A nanobody against a DUF3037 domain-containing protein

A phenylalanine on one of the target's strands offers a binder both an aromatic ring to lean on and a backbone to pair with. The target is a DUF3037 domain-containing protein, possibly just one domain of it, and the binder is a 124-residue nanobody. All the structures and binding outcomes here come from computation, and none from measurement.

Target sequence: MSESYFYEYAVIRLVPRVEREEFLNVGIIMFCKRPCFLKAKHHINTAKLSQFEHELELADIERNLEAFHKICIGGKPGGPMAQEDHVSRFRWLTAERSSSIQTSRPHHGFSTDLEKTLERLFEELVM

Starting nanobody: QVKLEESGGGSVQTGGSLRLTCAASGRTSSIYTMGWFRQAPGKEREFVSGILVNPPATGYADSVKGRFTISRDNAKNTVDLQMNSLKPEDTAIYYCAADSSPDGRFSVESMQYWGQGTQVTVSS

Here is the predicted structure of the unmutated complex.
Amino acid sequence: MSESYFYEYAVIRLVPRVEREEFLNVGIIMFCKRPCFLKAKHHINTAKLSQFEHELELADIERNLEAFHKICIGGKPGGPMAQEDHVSRFRWLTAERSSSIQTSRPHHGFSTDLEKTLERLFEELVM
Amino acid sequence: QVKLEESGGGSVQTGGSLRLTCAASGRTSSIYTMGWFRQAPGKEREFVSGILVNPPATGYADSVKGRFTISRDNAKNTVDLQMNSLKPEDTAIYYCAADSSPDGRFSVESMQYWGQGTQVTVSS
């Protein structure tokens, strides 16, 4: 018998220009308090991206996503925020902000296999 | 097909309590998840609380945890939301939602069935 875990997820969004209210789904971040789970996956569809703002520098996008992942993983390499607990890191990463990397509001659910649910959400919402 | 009807909405002062009820009818044996969302003026519809039917489990948005309690009566096919210590920011239309997919997800995009909503107003 599998235990059900109450989890949250958010879609990671690339936002070329905030005032246009346009975005491309580029990833999933997923959180569960118990068990301690905070993971993200990303993929940039460059064909879709080319149909938006062509002023985006791919190297800058990748640098920003790398910083996002370092905070998600935690530890000193990710800087001060990455050294907070996984609850605080998730809340910070999913907080509303005006930047080129944003998230959706957190969504909620129940899962018996958090890794499998993360993969399913990623395939459904990003790929 | 499942039909959802909300009741119990109304006006209350800050610090007050309300109890919302969602009655499900139709093919209710197929319901996997039920819960509550809300939408304040000018804002997106957001998750409030949810319940997994089998095995039973409950979950809450951070903004309502400790103040709201969700419960289900299997015999009556109802889900209640007891809302205590209400604040002006709780003012919204509250929607009951349900889903028959074993997905377990609570999102506006994934919920299959919706009620018409009931207004909750919390005055200062």

Numbering runs sequentially along each chain and follows no antibody scheme. The phenylalanine is the target's Phe110. In the starting model, the binder's Leu52 and Ala57 in CDR2 rest against it, while Gly104 and Phe106 in CDR3 make backbone hydrogen bonds to the target's Phe110 and His108. Framework Phe47 lies against the target's Phe6 and His108. Both chains have an Arg105: the binder's forms a salt bridge with the target's Glu124, and the target's with the binder's Glu44. Every edit is to the nanobody and is made on the parent sequence, meaning the best design so far.

1. The variant p.Gly50Asn is a much poorer predicted binder than the starting sequence. Gly50, in CDR2, only grazes the target's Phe110, and with asparagine there the model cannot place the nanobody reliably. A polar amide may be hard to accommodate so near the ring, but there are no new contacts to confirm that. The parent sequence stays.

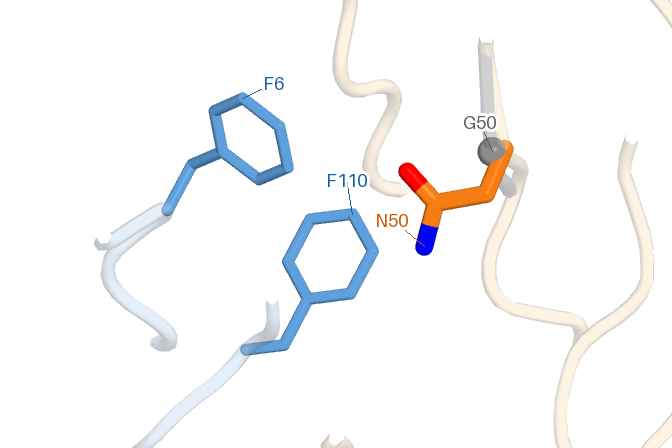
The p.Gly50Asn variant laid onto the earlier pose near target Phe6 and Phe110, with the old side chain gray, the new one orange and target residues blue. Only one of the repeated predictions is pictured each time, with dashes for its possible hydrogen bonds; the text follows the consensus of the predictions, so the two can differ.

2. With p.Phe106Leu, the nanobody is predicted to bind more tightly. This CDR3 residue keeps its backbone hydrogen bond and packing with the target's His108, and leucine extends the packing to the target's Gly109 and Phe110. A smaller, branched side chain probably settles along the strand more easily than a flat ring. The binder's Glu109 also gains a salt bridge to the target's Arg105. This variant becomes the parent sequence.

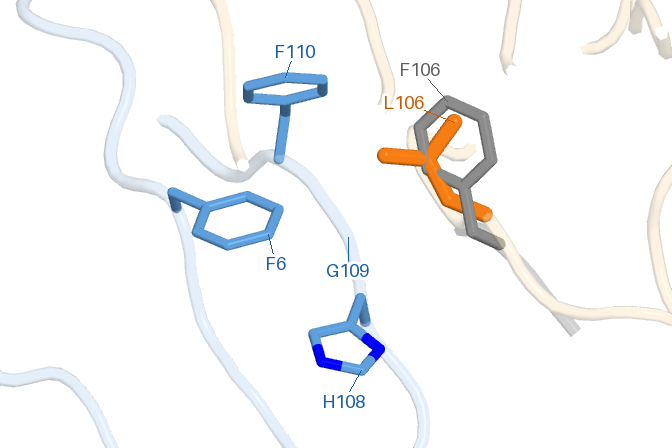
The p.Phe106Leu edit with target Phe6, His108, Gly109 and Phe110.

3. The pair p.Gly50Ala + p.Arg105Thr is predicted to weaken binding greatly. Ala50 packs against the target's Phe110, which glycine only brushed. In CDR3, however, the binder's Arg105 lay along the target's Tyr9 and Leu121 and paired with its Glu124, whereas short, neutral threonine hardly reaches the surface. The binder's Ser107 and Glu109 lose contacts too, and new packing by its Thr33, Pro55 and Asp62 does not compensate. Losing the arginine is a plausible cause, though the two edits are not separated. Neither is kept.

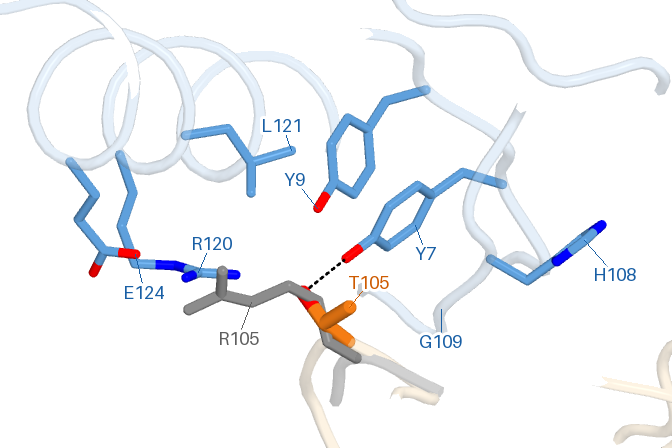
The p.Arg105Thr edit with target residues including Tyr9, Leu121 and Glu124.

4. The variant p.Gly59Leu + p.Asp103Glu + p.Leu106Arg + p.Glu109Arg is predicted to bind far more weakly. No dependable pose emerges. In the parent sequence, CDR2 Gly59 skims the target's Phe6 and Phe110, Asp103 pairs with its Arg120, Leu106 covers its strand, and Glu109 pairs with its Arg105. Added bulk, a charge in place of hydrophobic packing and a reversed charge facing an arginine could each be costly. The set is dropped with no single edit to blame.

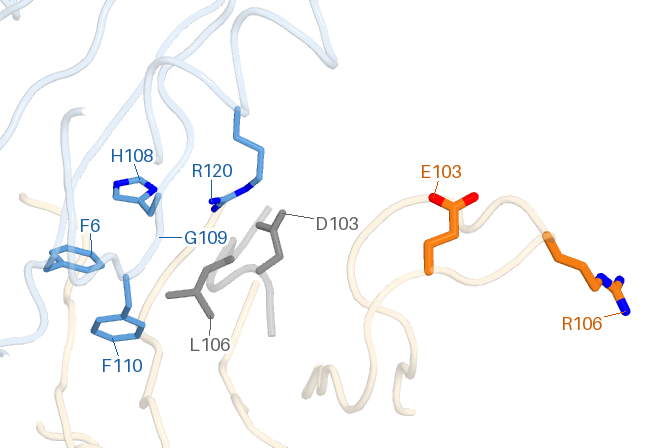
The p.Leu106Arg and p.Asp103Glu edits laid onto the earlier pose, with target Phe6, His108, Gly109, Phe110 and Arg120.

5. The pair p.Ile31Leu + p.Ala57Leu is predicted to strengthen binding. Position 31, in CDR1, makes no lasting target contact with either side chain. Ala57 packed only on the target's Phe110, while leucine also reaches its Ser4 and Tyr5, and the binder's Thr33 now meets Phe110 as well. This wider coverage probably outweighs the loss of the contacts that the binder's Arg105, Ser107 and Glu109 made with the target's Tyr9, His107 and Arg105, respectively. The contacts point to Leu57, although it is not tested alone. Both edits enter the parent sequence.

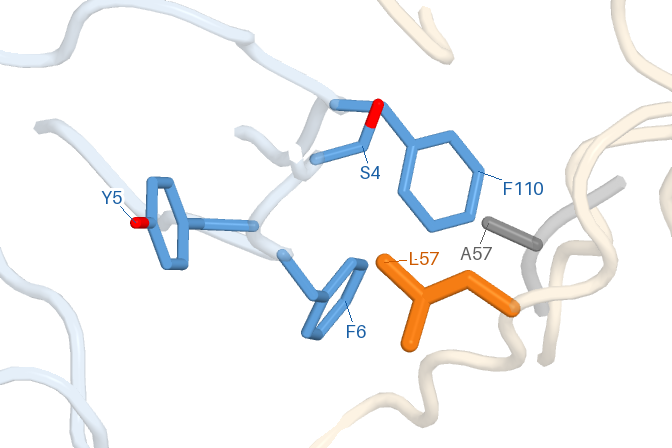
The p.Ala57Leu edit with target Ser4, Tyr5, Phe6 and Phe110.

6. Combining p.Gly50Ser + p.Gly59Lys gives a much poorer predicted binder. Both glycines lay lightly against the target's Phe110, with Gly59 also near its Phe6. The nanobody now takes a different pose, in which neither new residue holds a target contact. The original arrangement may need this part of CDR2 to stay small and uncharged beside the rings. The glycines remain.

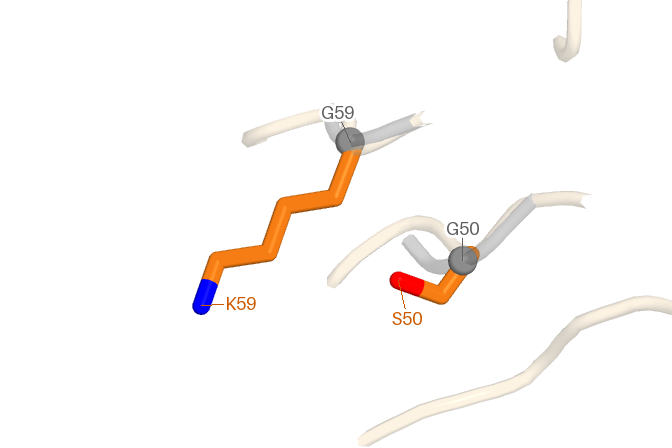
The p.Gly59Lys and p.Gly50Ser edits with the old binder laid onto the new pose, and no target residue near enough to draw.

7. Together, p.Gly50Phe + p.Asp103Trp + p.Gly104Ile + p.Arg105His are predicted to weaken binding severely. They remove the charges that let the binder's Asp103 and Arg105 pair with the target's Arg120 and Glu124, and they put large side chains on two glycine positions next to its Phe110. The model finds no convincing placement, so lost salt bridges cannot be told apart from crowding. None is carried forward.

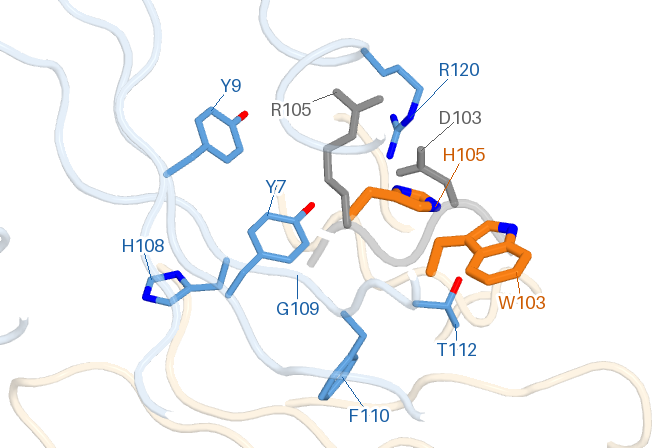
The p.Asp103Trp and p.Arg105His edits laid onto the earlier pose, with target residues including Tyr9, His108, Phe110 and Arg120.

8. The variant p.Glu109Ser is predicted to bind much more weakly. Neither glutamate nor serine at this CDR3 position has a persistent target contact in these models. Yet the pose shifts, the binder's Asp103 loses its salt bridge to the target's Arg120, and the binder's Arg105 comes away from the target's Leu121. The effect may pass through the shape of the loop, since the residue's own contacts do not explain it. The parent sequence is unchanged.

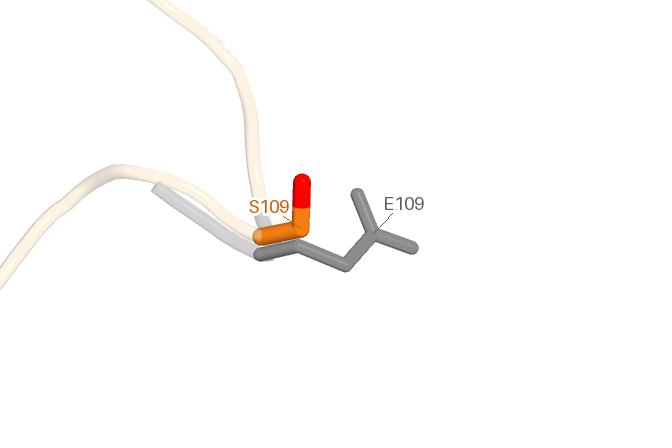
The p.Glu109Ser edit with the old binder laid onto the new pose, and no target residue near enough to draw.

9. Made on the current parent sequence, p.Gly50Asn yields a far poorer predicted binder. As in the first variant, a glancing contact with the target's Phe110 gives way to a complex the model cannot settle. The leucines added since then do not rescue it, which suggests that asparagine is a poor fit at this spot itself. Gly50 stays.

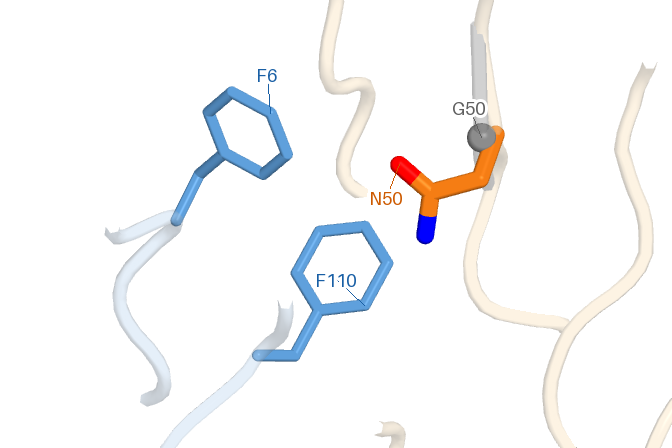
The p.Gly50Asn variant laid onto the earlier pose, with target Phe6 and Phe110.

10. The edit p.Gly104Val leaves predicted binding about the same. Valine preserves the hydrogen bond to the target's Phe110, which runs from backbone to backbone and evidently does not require glycine. The binder's Leu57 gains packing on the target's Phe6 and its Asp103 a hydrogen bond to the target's Thr112, but its Asp62 comes close to the like charge of the target's Glu8. These changes may offset one another. The parent sequence keeps Gly104.

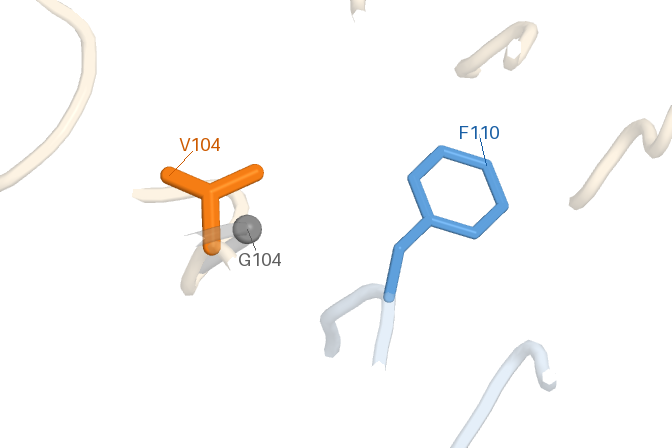
The p.Gly104Val edit with target Phe110.

11. The set p.Thr33Val + p.Ile51Val + p.Leu57Ile + p.Gly59Lys makes a much poorer predicted binder. All four original residues touched the target's Phe110, Thr33 and Leu57 closely and the others faintly. In the different pose that results, Ile57 lies against the target's Trp92 and the other three have no stable contact. Lys59 also appeared in variant 6, where the nanobody likewise moved, so it is a suspect, though never isolated. The set is discarded.

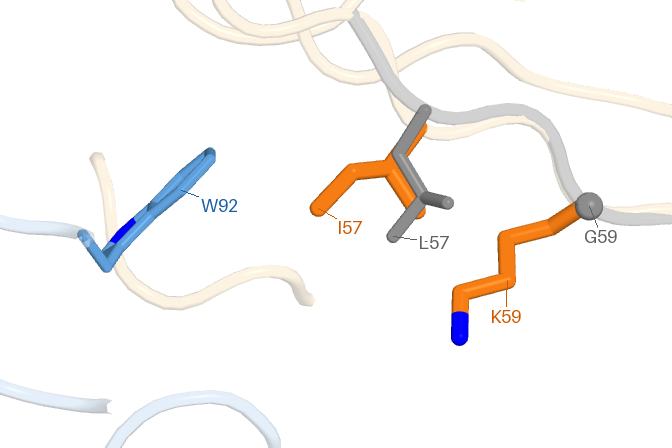
The p.Leu57Ile and p.Gly59Lys edits with the old binder laid onto the new pose, beside target Trp92.

12. With p.Asp103Val + p.Arg105Leu, the nanobody is predicted to bind far more weakly. The salt bridges to the target's Arg120 and Glu124 disappear and CDR3 lands elsewhere. Val103 packs on the target's Asn64, Ala67 and Phe68 and makes a backbone hydrogen bond to its Trp92, while Leu105 meets its Ala67, Ile71 and Gly78. The charged pair probably helps hold the loop at the original site, and these new contacts are no substitute. Both edits are dropped.

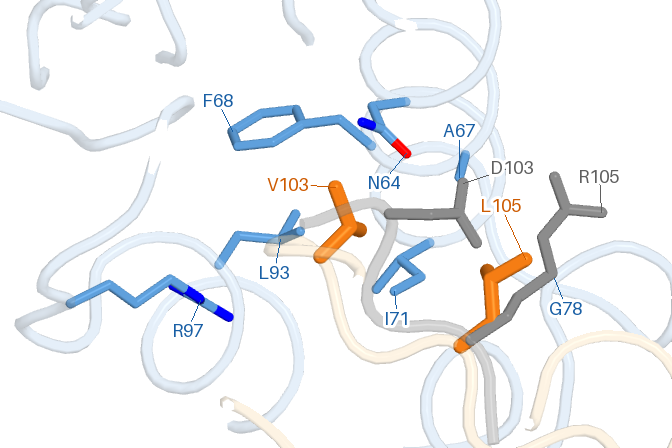
The p.Arg105Leu and p.Asp103Val edits with the old binder laid onto the new pose, among target residues including Asn64, Ala67, Phe68 and Ile71.

13. The combination p.Leu52Ile + p.Thr58Ala + p.Gly59Tyr + p.Gly104Ile is predicted to weaken binding sharply. Every edited position borders the target's Phe110: Leu52 packs on it, Thr58 and Gly59 brush it, and Gly104 bonds to its backbone. The variant has no trustworthy pose. A tyrosine in the space of a glycine may be the problem, but either isoleucine could also crowd the site. The parent sequence stands.

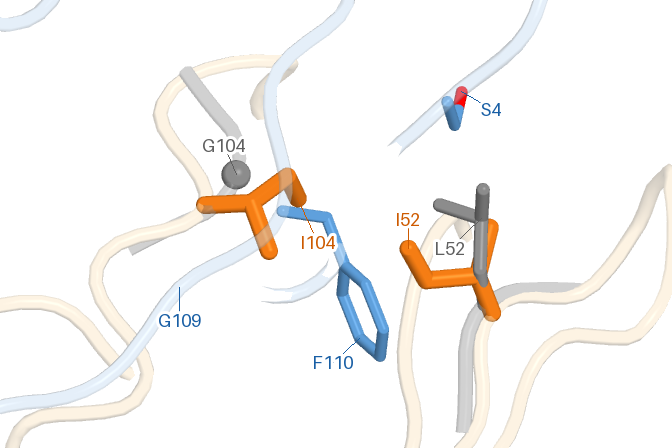
The p.Gly104Ile and p.Leu52Ile edits laid onto the earlier pose, with target Ser4, Gly109 and Phe110.

14. On its own, p.Leu57Ile gives a poorer predicted binder. Isoleucine still packs on the target's Ser4 and Phe110 but loses its Tyr5. The two side chains are equally large and similarly hydrophobic, so shape is the likely difference: leucine branches farther from the backbone and seems better able to span the patch. Leu57 is retained.

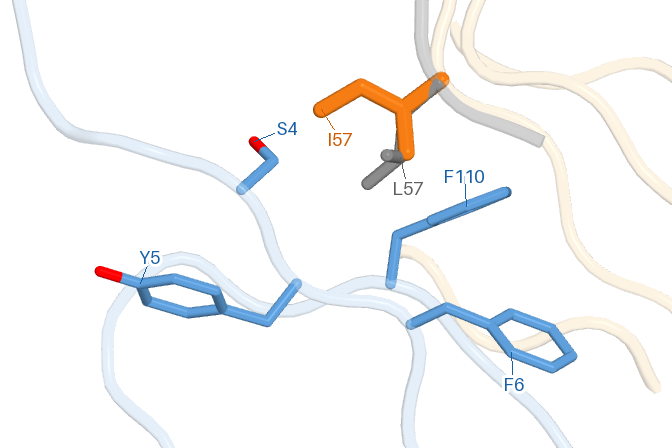
The p.Leu57Ile edit with target Ser4, Tyr5, Phe6 and Phe110.

15. The variant p.Asp103Ser + p.Gly104Gln + p.Arg105Tyr + p.Leu106Ile is predicted to bind much more weakly. Ser103 gives up the salt bridge to the target's Arg120, and Tyr105 packs on the target's Leu121 but offers no charge to its Glu124. Gln104 makes only fleeting contacts, without the backbone bond to the target's Phe110. Ile106 keeps the bond to the target's His108 and packing on Phe110, but leaves its Gly109. The losses probably add up, and none of the edits is kept.

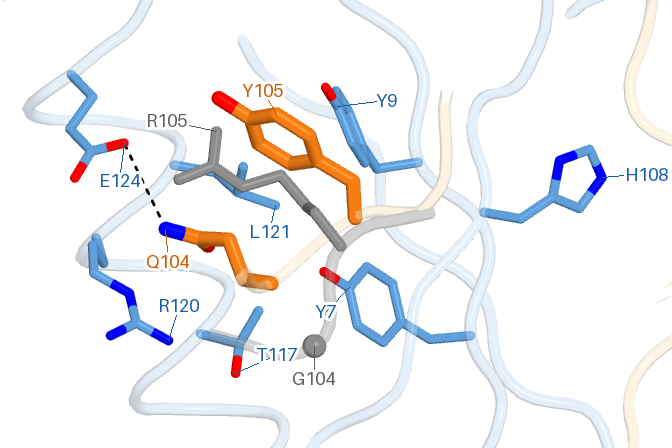
The p.Arg105Tyr and p.Gly104Gln edits with target residues including His108, Arg120, Leu121 and Glu124.

16. The set p.Pro55Lys + p.Thr58Ala + p.Asp103Glu + p.Glu109Ser gives a better predicted binder. Pro55, in CDR2, had no regular contact, whereas lysine hydrogen-bonds to the target's Ser4 and to the backbone of its Ser2. Ala58 grazes the target's Phe6 and Phe110 as threonine did, and Glu103 keeps the salt bridge to its Arg120. The binder's Arg105 no longer packs on the target's Leu121. Ser109 still makes no steady contact, and the contacts do not explain why it is tolerated here after proving so costly alone. The lysine's bonds are the most visible gain, but the credit belongs to the set, which is carried forward.

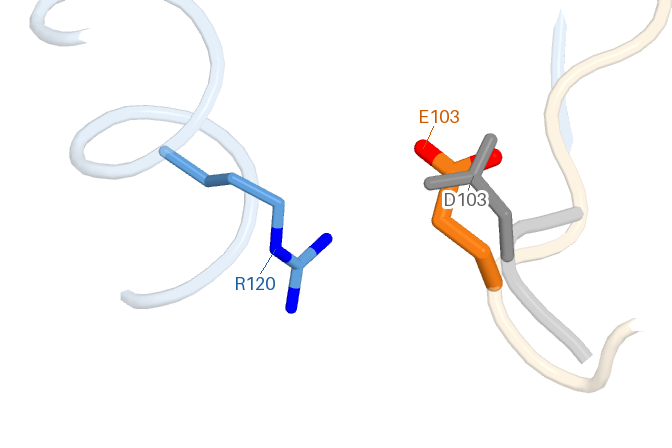
The p.Asp103Glu edit with target Arg120.

Variant 16 is the best design overall. It carries p.Ile31Leu + p.Pro55Lys + p.Ala57Leu + p.Thr58Ala + p.Asp103Glu + p.Phe106Leu + p.Glu109Ser, has a confidently modelled interface, and is predicted to bind far more tightly than the starting nanobody.

Final nanobody: QVKLEESGGGSVQTGGSLRLTCAASGRTSSLYTMGWFRQAPGKEREFVSGILVNKPLAGYADSVKGRFTISRDNAKNTVDLQMNSLKPEDTAIYYCAADSSPEGRLSVSSMQYWGQGTQVTVSS

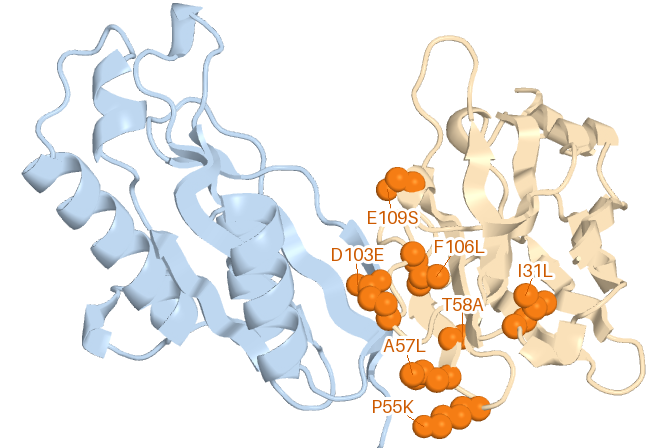
The whole final complex, with the target pale blue, the binder pale orange and the side chains that differ from the start as orange spheres.

The predictions favor a binder that surrounds the target's Phe110 and pairs with its strand. The binder's Thr33, Leu52, Leu57 and Leu106 pack on that phenylalanine, Phe47 covers the target's Phe6 and His108, and positions 104 and 106 supply the backbone hydrogen bonds. Leucine is preferred to phenylalanine at 106 and to isoleucine at 57, while 104 accepts glycine or valine.

Around this core, the models favor complementary charges: an acid at binder position 103 for the target's Arg120, and arginine at 105 for its Glu124. Framework Glu44, Asp62 and Lys65 pair with the target's Arg105, Arg91 and Glu8, respectively. A hydrogen-bond donor at binder position 55 may add a hold on the target's N-terminal loop.

The predictions argue against neutralizing binder positions 103 and 105 or replacing the glycines at 50 and 59, although among these changes only asparagine at 50 is tested alone. Binder position 109 calls for caution, because the predicted effect of serine there depends on the edits that accompany it.